# A helical minibinder against a Bacillales methyltransferase domain

The starting design is a 76-residue minibinder that lays two helices against a methyltransferase domain-containing protein from Bacillales.

Target sequence: MLPTVAHAMVWLSDPQPTDTFVDLCCGSGTILSERVVYPANQIIGGDISSTITMLAKENLYYANVQVNVWDARKTPLNSNSVNKVVTNLPFGRQISIDEDIRSFKHHVMKEISRILIPNGTAVILSESTHQILEEAERFGFSCLKSYPLSLKGLHPALFVLEKRNTL

Starting design: DRREKLRKFRRAMRDFRDGFDEIEDDEERERELERTRRRLRSMVDEDDPDDLEIFELFYELLQDRLERKRRRARRR

The two are predicted to dock like this:
Amino acid sequence: MLPTVAHAMVWLSDPQPTDTFVDLCCGSGTILSERVVYPANQIIGGDISSTITMLAKENLYYANVQVNVWDARKTPLNSNSVNKVVTNLPFGRQISIDEDIRSFKHHVMKEISRILIPNGTAVILSESTHQILEEAERFGFSCLKSYPLSLKGLHPALFVLEKRNTL
Amino acid sequence: DRREKLRKFRRAMRDFRDGFDEIEDDEERERELERTRRRLRSMVDEDDPDDLEIFELFYELLQDRLERKRRRARRR
Repeated sequence: MLPTVAHAMVWLSDPQPTDTFVDLCCGSGTILSERVVYPANQIIGGDISSTITMLAKENLYYANVQVNVWDARKTPLNSNSVNKVVTNLPFGRQISIDEDIRSFKHHVMKEISRILIPNGTAVILSESTHQILEEAERFGFSCLKSYPLSLKGLHPALFVLEKRNTL
Repeated sequence: DRREKLRKFRRAMRDFRDGFDEIEDDEERERELERTRRRLRSMVDEDDPDDLEIFELFYELLQDRLERKRRRARRR
């Protein structure tokens, strides 16, 4: 992922020095490294691959960032504990079966809704515009804005979502 | 090179965010936005369509922040 796109995602989250910030699918840590540019209370990342998380820790050795091995669909994070979630969801070509990628995105969106505080922000990069908007509505998000992109022949979008304060 | 370009880019965005929110005068806000746009524009490789797409994204982000300030000012 391009560092400039990662920075746009971080910018859109409106970073605050009091934030607990999470990238659920951090890979080698590109989004995390852009978040480090702005003060935070806590910066947390995770990925299913222990090999990739070791690389992320090496890339971020200079910064106070927690990197974990986890399943983004069911993390050890507490409900209503995170101010900002900023993550790039995998493209279909990076995962072997389209049905698996749809199920993965469904469960990740559910997890994002669980861990975010009310009125917390999610910024998501994905090629699956219809699914992301559908899941956002399902799990109690308002889509504040989307930014369609055309990069290297792909057409992902950035989605800025806010967890509704139910009641 | 790439690292230097990224450092300049990060500095421009951080400078904008740190300075812009403190500006009360709307005309001065517009000048600060234009200053930042020019800094970002100067980093664009015009022969790279991805680079141009990313610049347009950031210009839209700056404009959205200005509009947010205008909405807050109207509530006063």

Binder helix 1 runs along target P3, T4, H7 and W11 and reaches D14, E34 and Y38. Helix 3 shares target W11 and also covers A8, L12, the strand carrying K145 and Y147, and the loop around L151.

All structures here are computed, and each verdict on binding is a prediction drawn from a model's score for the interface. Each mutant is compared with the parent sequence, the best design up to that point.

## Helix 1 and the target's L151 loop

What do R10K and F16Y do to the starting design?

Prediction: Predicted affinity is lower. K10 keeps the salt bridge to target E34 but trades V37 for H7, while Y16 only grazes target W11, against which F16 packs. Binder F9 and M13 also lose target H7. Looser packing along helix 1 may be the cause.

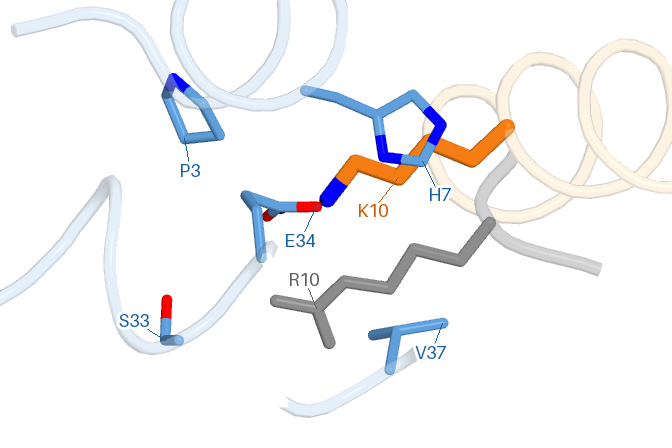
Binder mutation R10K near target H7, E34 and V37, with the old side chain gray, the new one orange and target residues blue. The close-ups each come from a single predicted structure, whose polar contacts are dashed; the text counts only contacts that most of the models share.

How does a mutant with F16K and R17P fare?

Prediction: It takes a large predicted loss, and the model cannot place it reliably. In the parent sequence both residues lie against target W11, and R17 also pairs with D14. Proline may distort helix 1, and lysine puts a charge where a ring was.

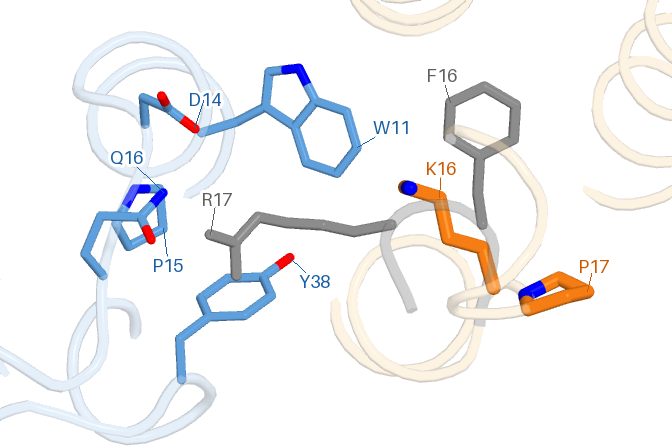
R17P and F16K laid onto the parent's pose, near target W11, D14 and P15.

What follows from I54H with R65M?

Prediction: The mutant is far inferior by the score. H54 hydrogen-bonds to target T4 but gives up L151, and binder D50 and E53 lose that residue too. M65 stays on target W11 but cannot keep the salt bridge to D14. Either change could be responsible.

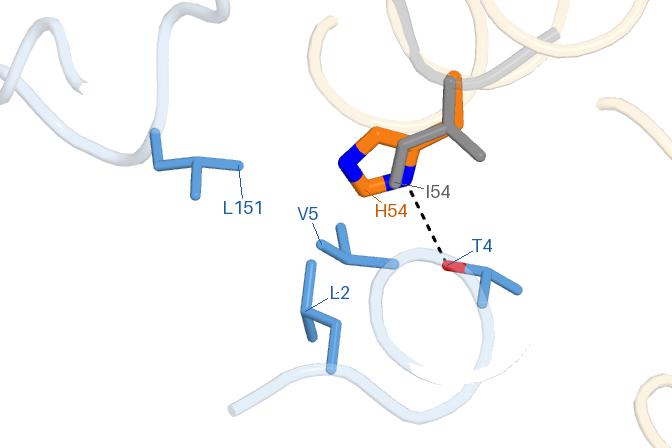
I54H beside target L2, T4, V5 and L151.

What happens with D50L and L62K?

Prediction: The pair is predicted to be very damaging, with no dependable pose. Leucine lacks the carboxylate with which D50 can hydrogen-bond to the target K152 backbone, and K62 adds charge at the edge of target W11. Both are plausible costs.

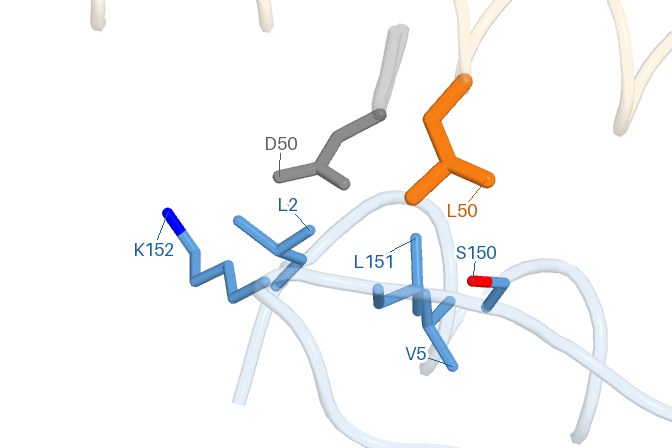
D50L laid onto the parent's pose, near target S150, L151 and K152.

What is the effect of R17F and I54F?

Prediction: Predicted affinity is much lower. F17 keeps its packing but loses the polar links to target D14 and P15. F54 adds target L2, yet binder D50 and E53 lose L151, as they do with H54. A ring at position 54 may crowd this end of the interface.

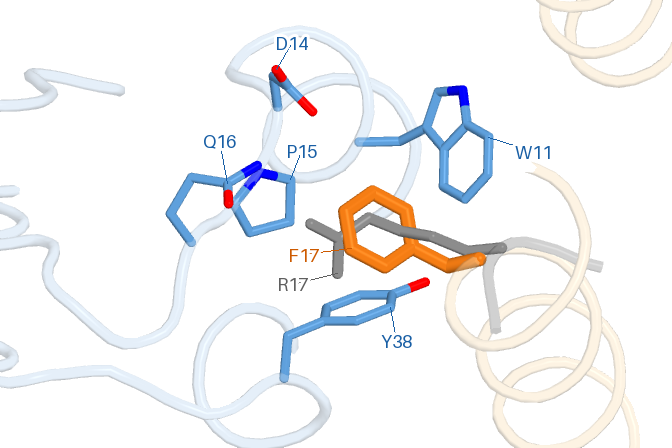
R17F among target W11, D14, P15 and Y38.

## The target's first helix and its surroundings

How do F58L and R68H compare with the parent sequence?

Prediction: Together they are predicted to be tolerated. F58 covers target T4, H7 and A8, whereas L58 scarcely reaches A8, and H68 drops the salt bridge to target D14. Neither original side chain appears essential.

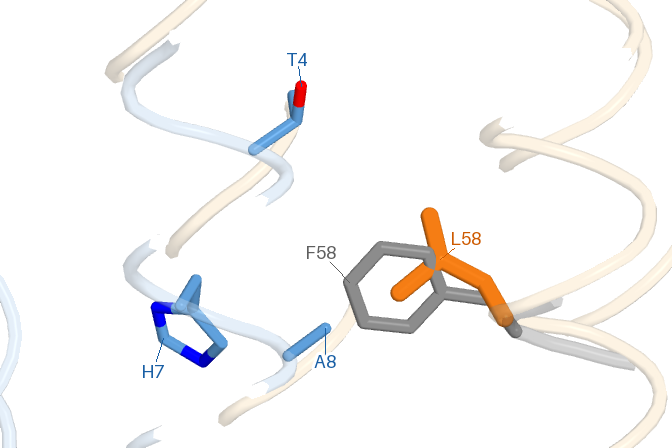
F58L beside target T4, H7 and A8.

What comes of L6R with F58M?

Prediction: Predicted affinity is about the same. R6 stays on target P3 and adds a hydrogen bond to S33 and a salt bridge to E34, while M58 retains only target A8. The added polar contacts bring no net benefit in this pairing.

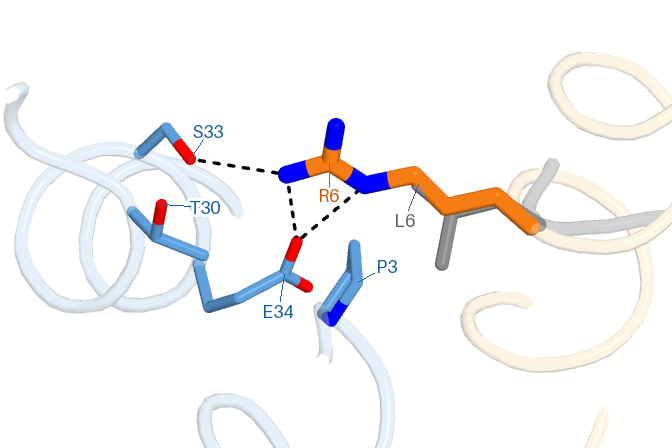
L6R near target P3, S33 and E34.

Where do R17H and I54L leave the design?

Prediction: The mutant is level with the parent sequence by the score. H17 keeps the packing and the hydrogen bond to the target P15 backbone, though both it and binder R65 lack their former salt bridges to D14. L54 holds target V5 and L151, suggesting that an aliphatic side chain fits here.

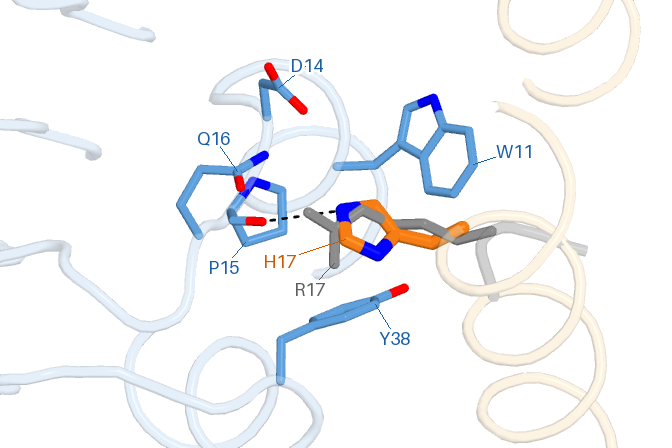
R17H among target W11, D14, P15 and Y38.

What results from F16N and E60Q?

Prediction: The result is a large predicted loss. N16 hardly meets target W11, and neutral Q60 stays against Y147 without the salt bridge to K145. A hydrophobic contact and a charge pair go together, so their costs cannot be separated.

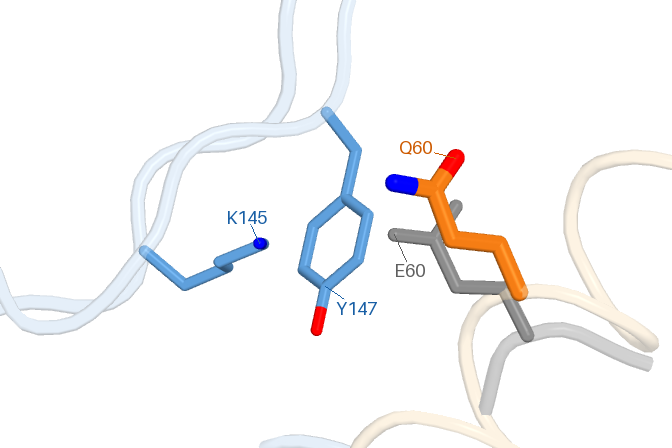
E60Q beside target K145 and Y147.

How does the design respond to R14H and R68S?

Prediction: There is no clear predicted change. H14 still rests on target Y38 but loses the hydrogen bond to the V37 backbone. S68 makes no lasting contact, again suggesting that the R68 salt bridge to target D14 is dispensable.

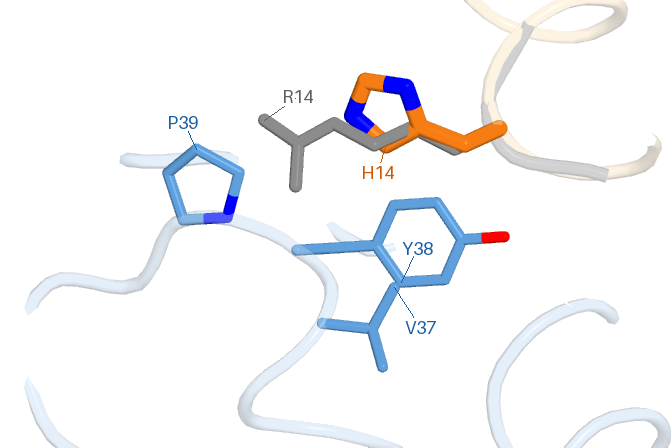
R14H near target V37 and Y38.

## Helix 3 and the start of helix 1

What do L6H and L61M bring?

Prediction: They bring a predicted gain, and this mutant becomes the parent sequence. H6 keeps target P3, adds T4 and hydrogen-bonds to E34. M61 meets the same target residues as leucine, A8, W11, L12 and Y147, where its flexible chain may fit better. The binder M13 backbone also gains a hydrogen bond to target W11. Neither mutation can be credited alone.

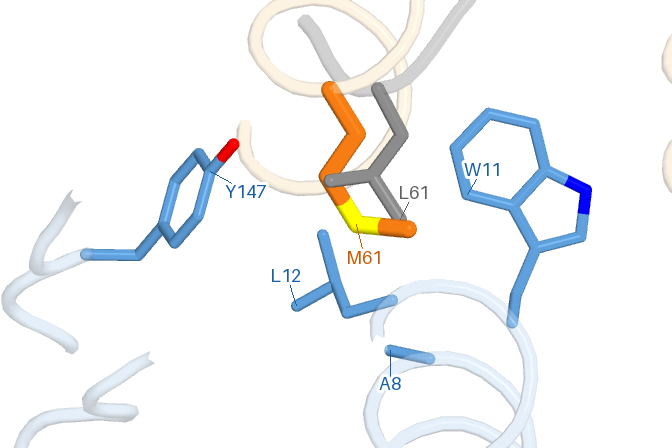
L61M among target A8, W11, L12 and Y147.

What is the outcome of E53R with D64S?

Prediction: The mutant is inferior by the score. R53 touches only target S150, losing L149, L151 and the backbone hydrogen bond. S64 forfeits both the salt bridge to target K145 and the hydrogen bond to Y147. Acidic side chains seem better suited to this edge.

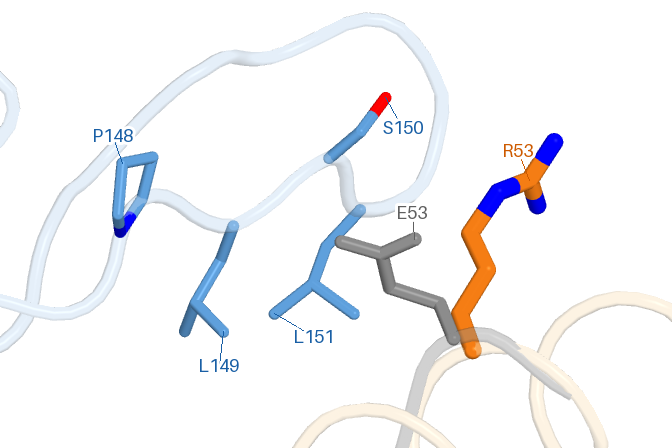
E53R beside target L149, S150 and L151.

How do F9L and F58L perform together?

Prediction: They are predicted to be advantageous, and both join H6 and M61 in the new parent sequence. L9 keeps target T4, while L58 only brushes T4 and A8. Binder H6 moves its hydrogen bond from target E34 to T4, and R10 gains P3 and its own hydrogen bond to T4. Smaller side chains may let helix 1 settle differently, though F58L was neutral in its earlier pairing.

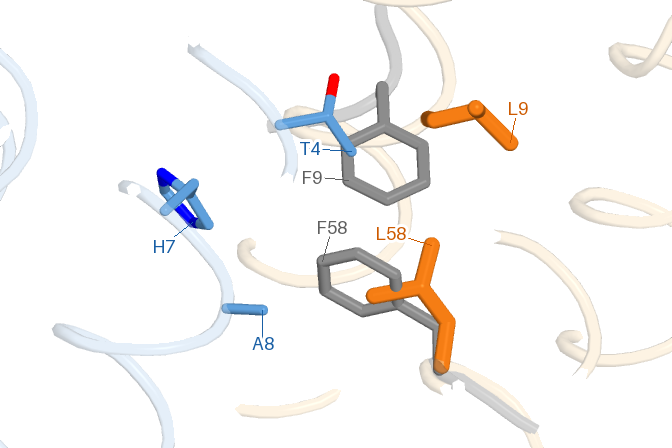
F58L and F9L near target T4, H7 and A8.

## Around target Y38 and W11

What happens when R14I is paired with R17Y?

Prediction: Predicted affinity is far lower. I14 adds target H7 to V37 and Y38. Y17 replaces the salt bridge to target D14 with hydrogen bonds to D14 and Q16, while binder H6 and R10 lose their hydrogen bonds to T4. These contacts do not readily explain so large a drop.

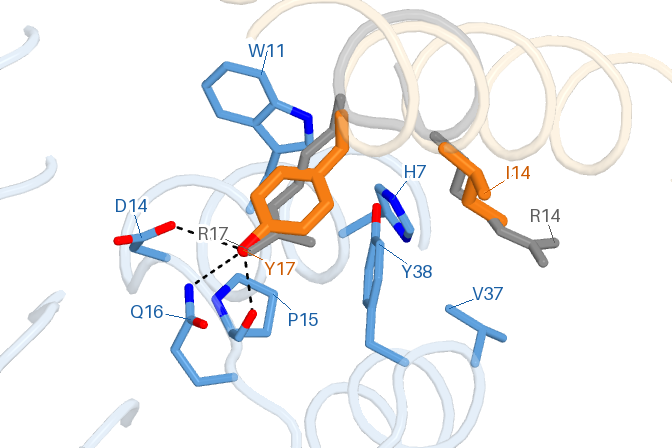
R17Y and R14I near target H7, W11, D14, Q16 and Y38.

And when R14I is paired with D18Y?

Prediction: This pair is predicted to be tolerated. I14 lies against target H7 and Y38, and Y18 reaches Y38 from a position that had no stable contact. Isoleucine at 14 is therefore not always costly.

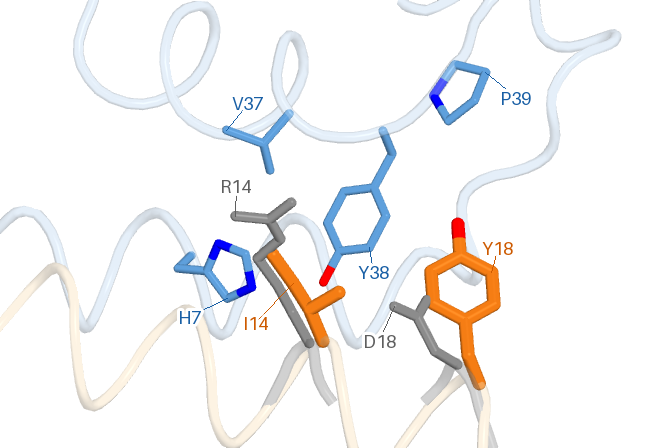
R14I and D18Y near target H7, V37 and Y38.

What about R17Y with M43A?

Prediction: The mutant is comparable to the parent sequence by the score. Y17 makes the same contacts as it does alongside I14, and position 43, on helix 2, stays clear of the target. R14I and R17Y thus each pass separately, hinting that removing both arginines is what hurts.

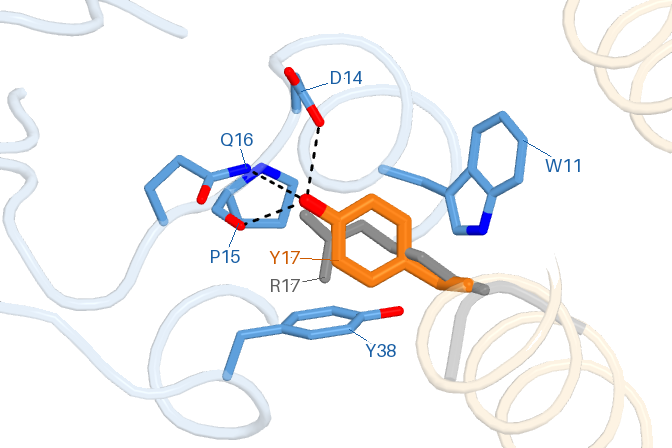
R17Y among target W11, D14, P15, Q16 and Y38.

What do D18Y and R41Y change?

Prediction: Predicted affinity barely moves. Neither position holds a steady target contact before or after, so the Y18 contact seen alongside I14 may depend on that neighbour.

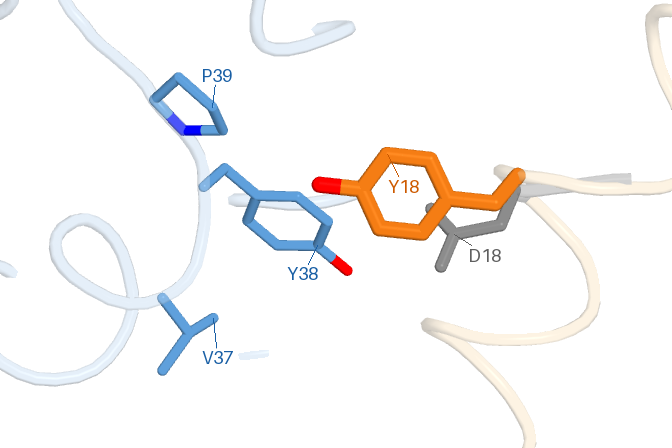
D18Y with target V37, Y38 and P39.

How does M13F with M61S turn out?

Prediction: It is predicted to be severely damaging. F13 stays against target W11 but loses the backbone hydrogen bond. S61 hydrogen-bonds to W11 yet abandons the packing on target A8, W11, L12 and Y147. Serine probably leaves this hydrophobic patch underfilled, though F13 may contribute.

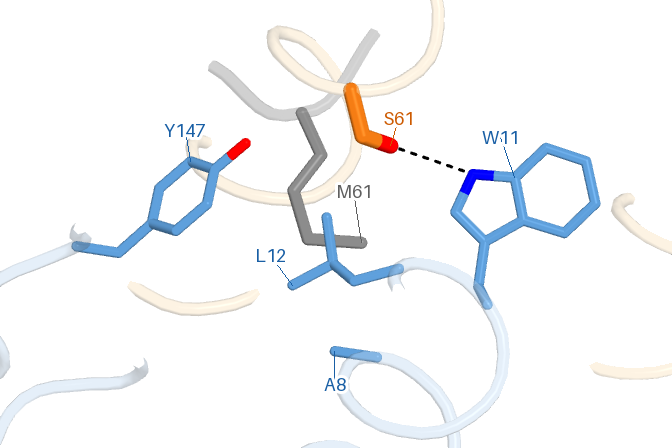
M61S among target A8, W11, L12 and Y147.

## What the target wants

The best design carries L6H, F9L, F58L and L61M. It is far superior to the start by the score, and its modelled interface is confident.

Final design: DRREKHRKLRRAMRDFRDGFDEIEDDEERERELERTRRRLRSMVDEDDPDDLEIFELLYEMLQDRLERKRRRARRR

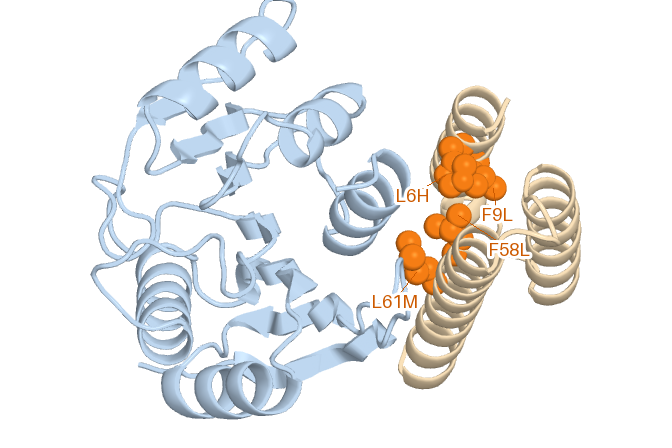
The final complex, with the target pale blue, the binder pale orange and side chains that differ from the start as orange spheres.

The predictions favor a hydrophobic centre around target W11, with M13 and F16 from helix 1, methionine at 61 reaching A8, L12 and Y147, and L57 lying on the target's strands. Near target T4, they favor H6 and R10 as hydrogen-bonding partners, with leucines at 9 and 58.

Along helix 3, they favor acidic side chains: D50 and E53 for the backbone of the target's S150 to K152 loop, and E60 and D64 for K145. Binder R10 pairs with target E34, and R17 and R65 with D14. Binder positions 18, 41, 43 and 68 look permissive.

Because every mutant carries two mutations, the warnings are inferences. The predictions argue against rings at 54, serine at 61, proline at 17, replacing F16, removing the helix 3 acids, and losing R14 and R17 together.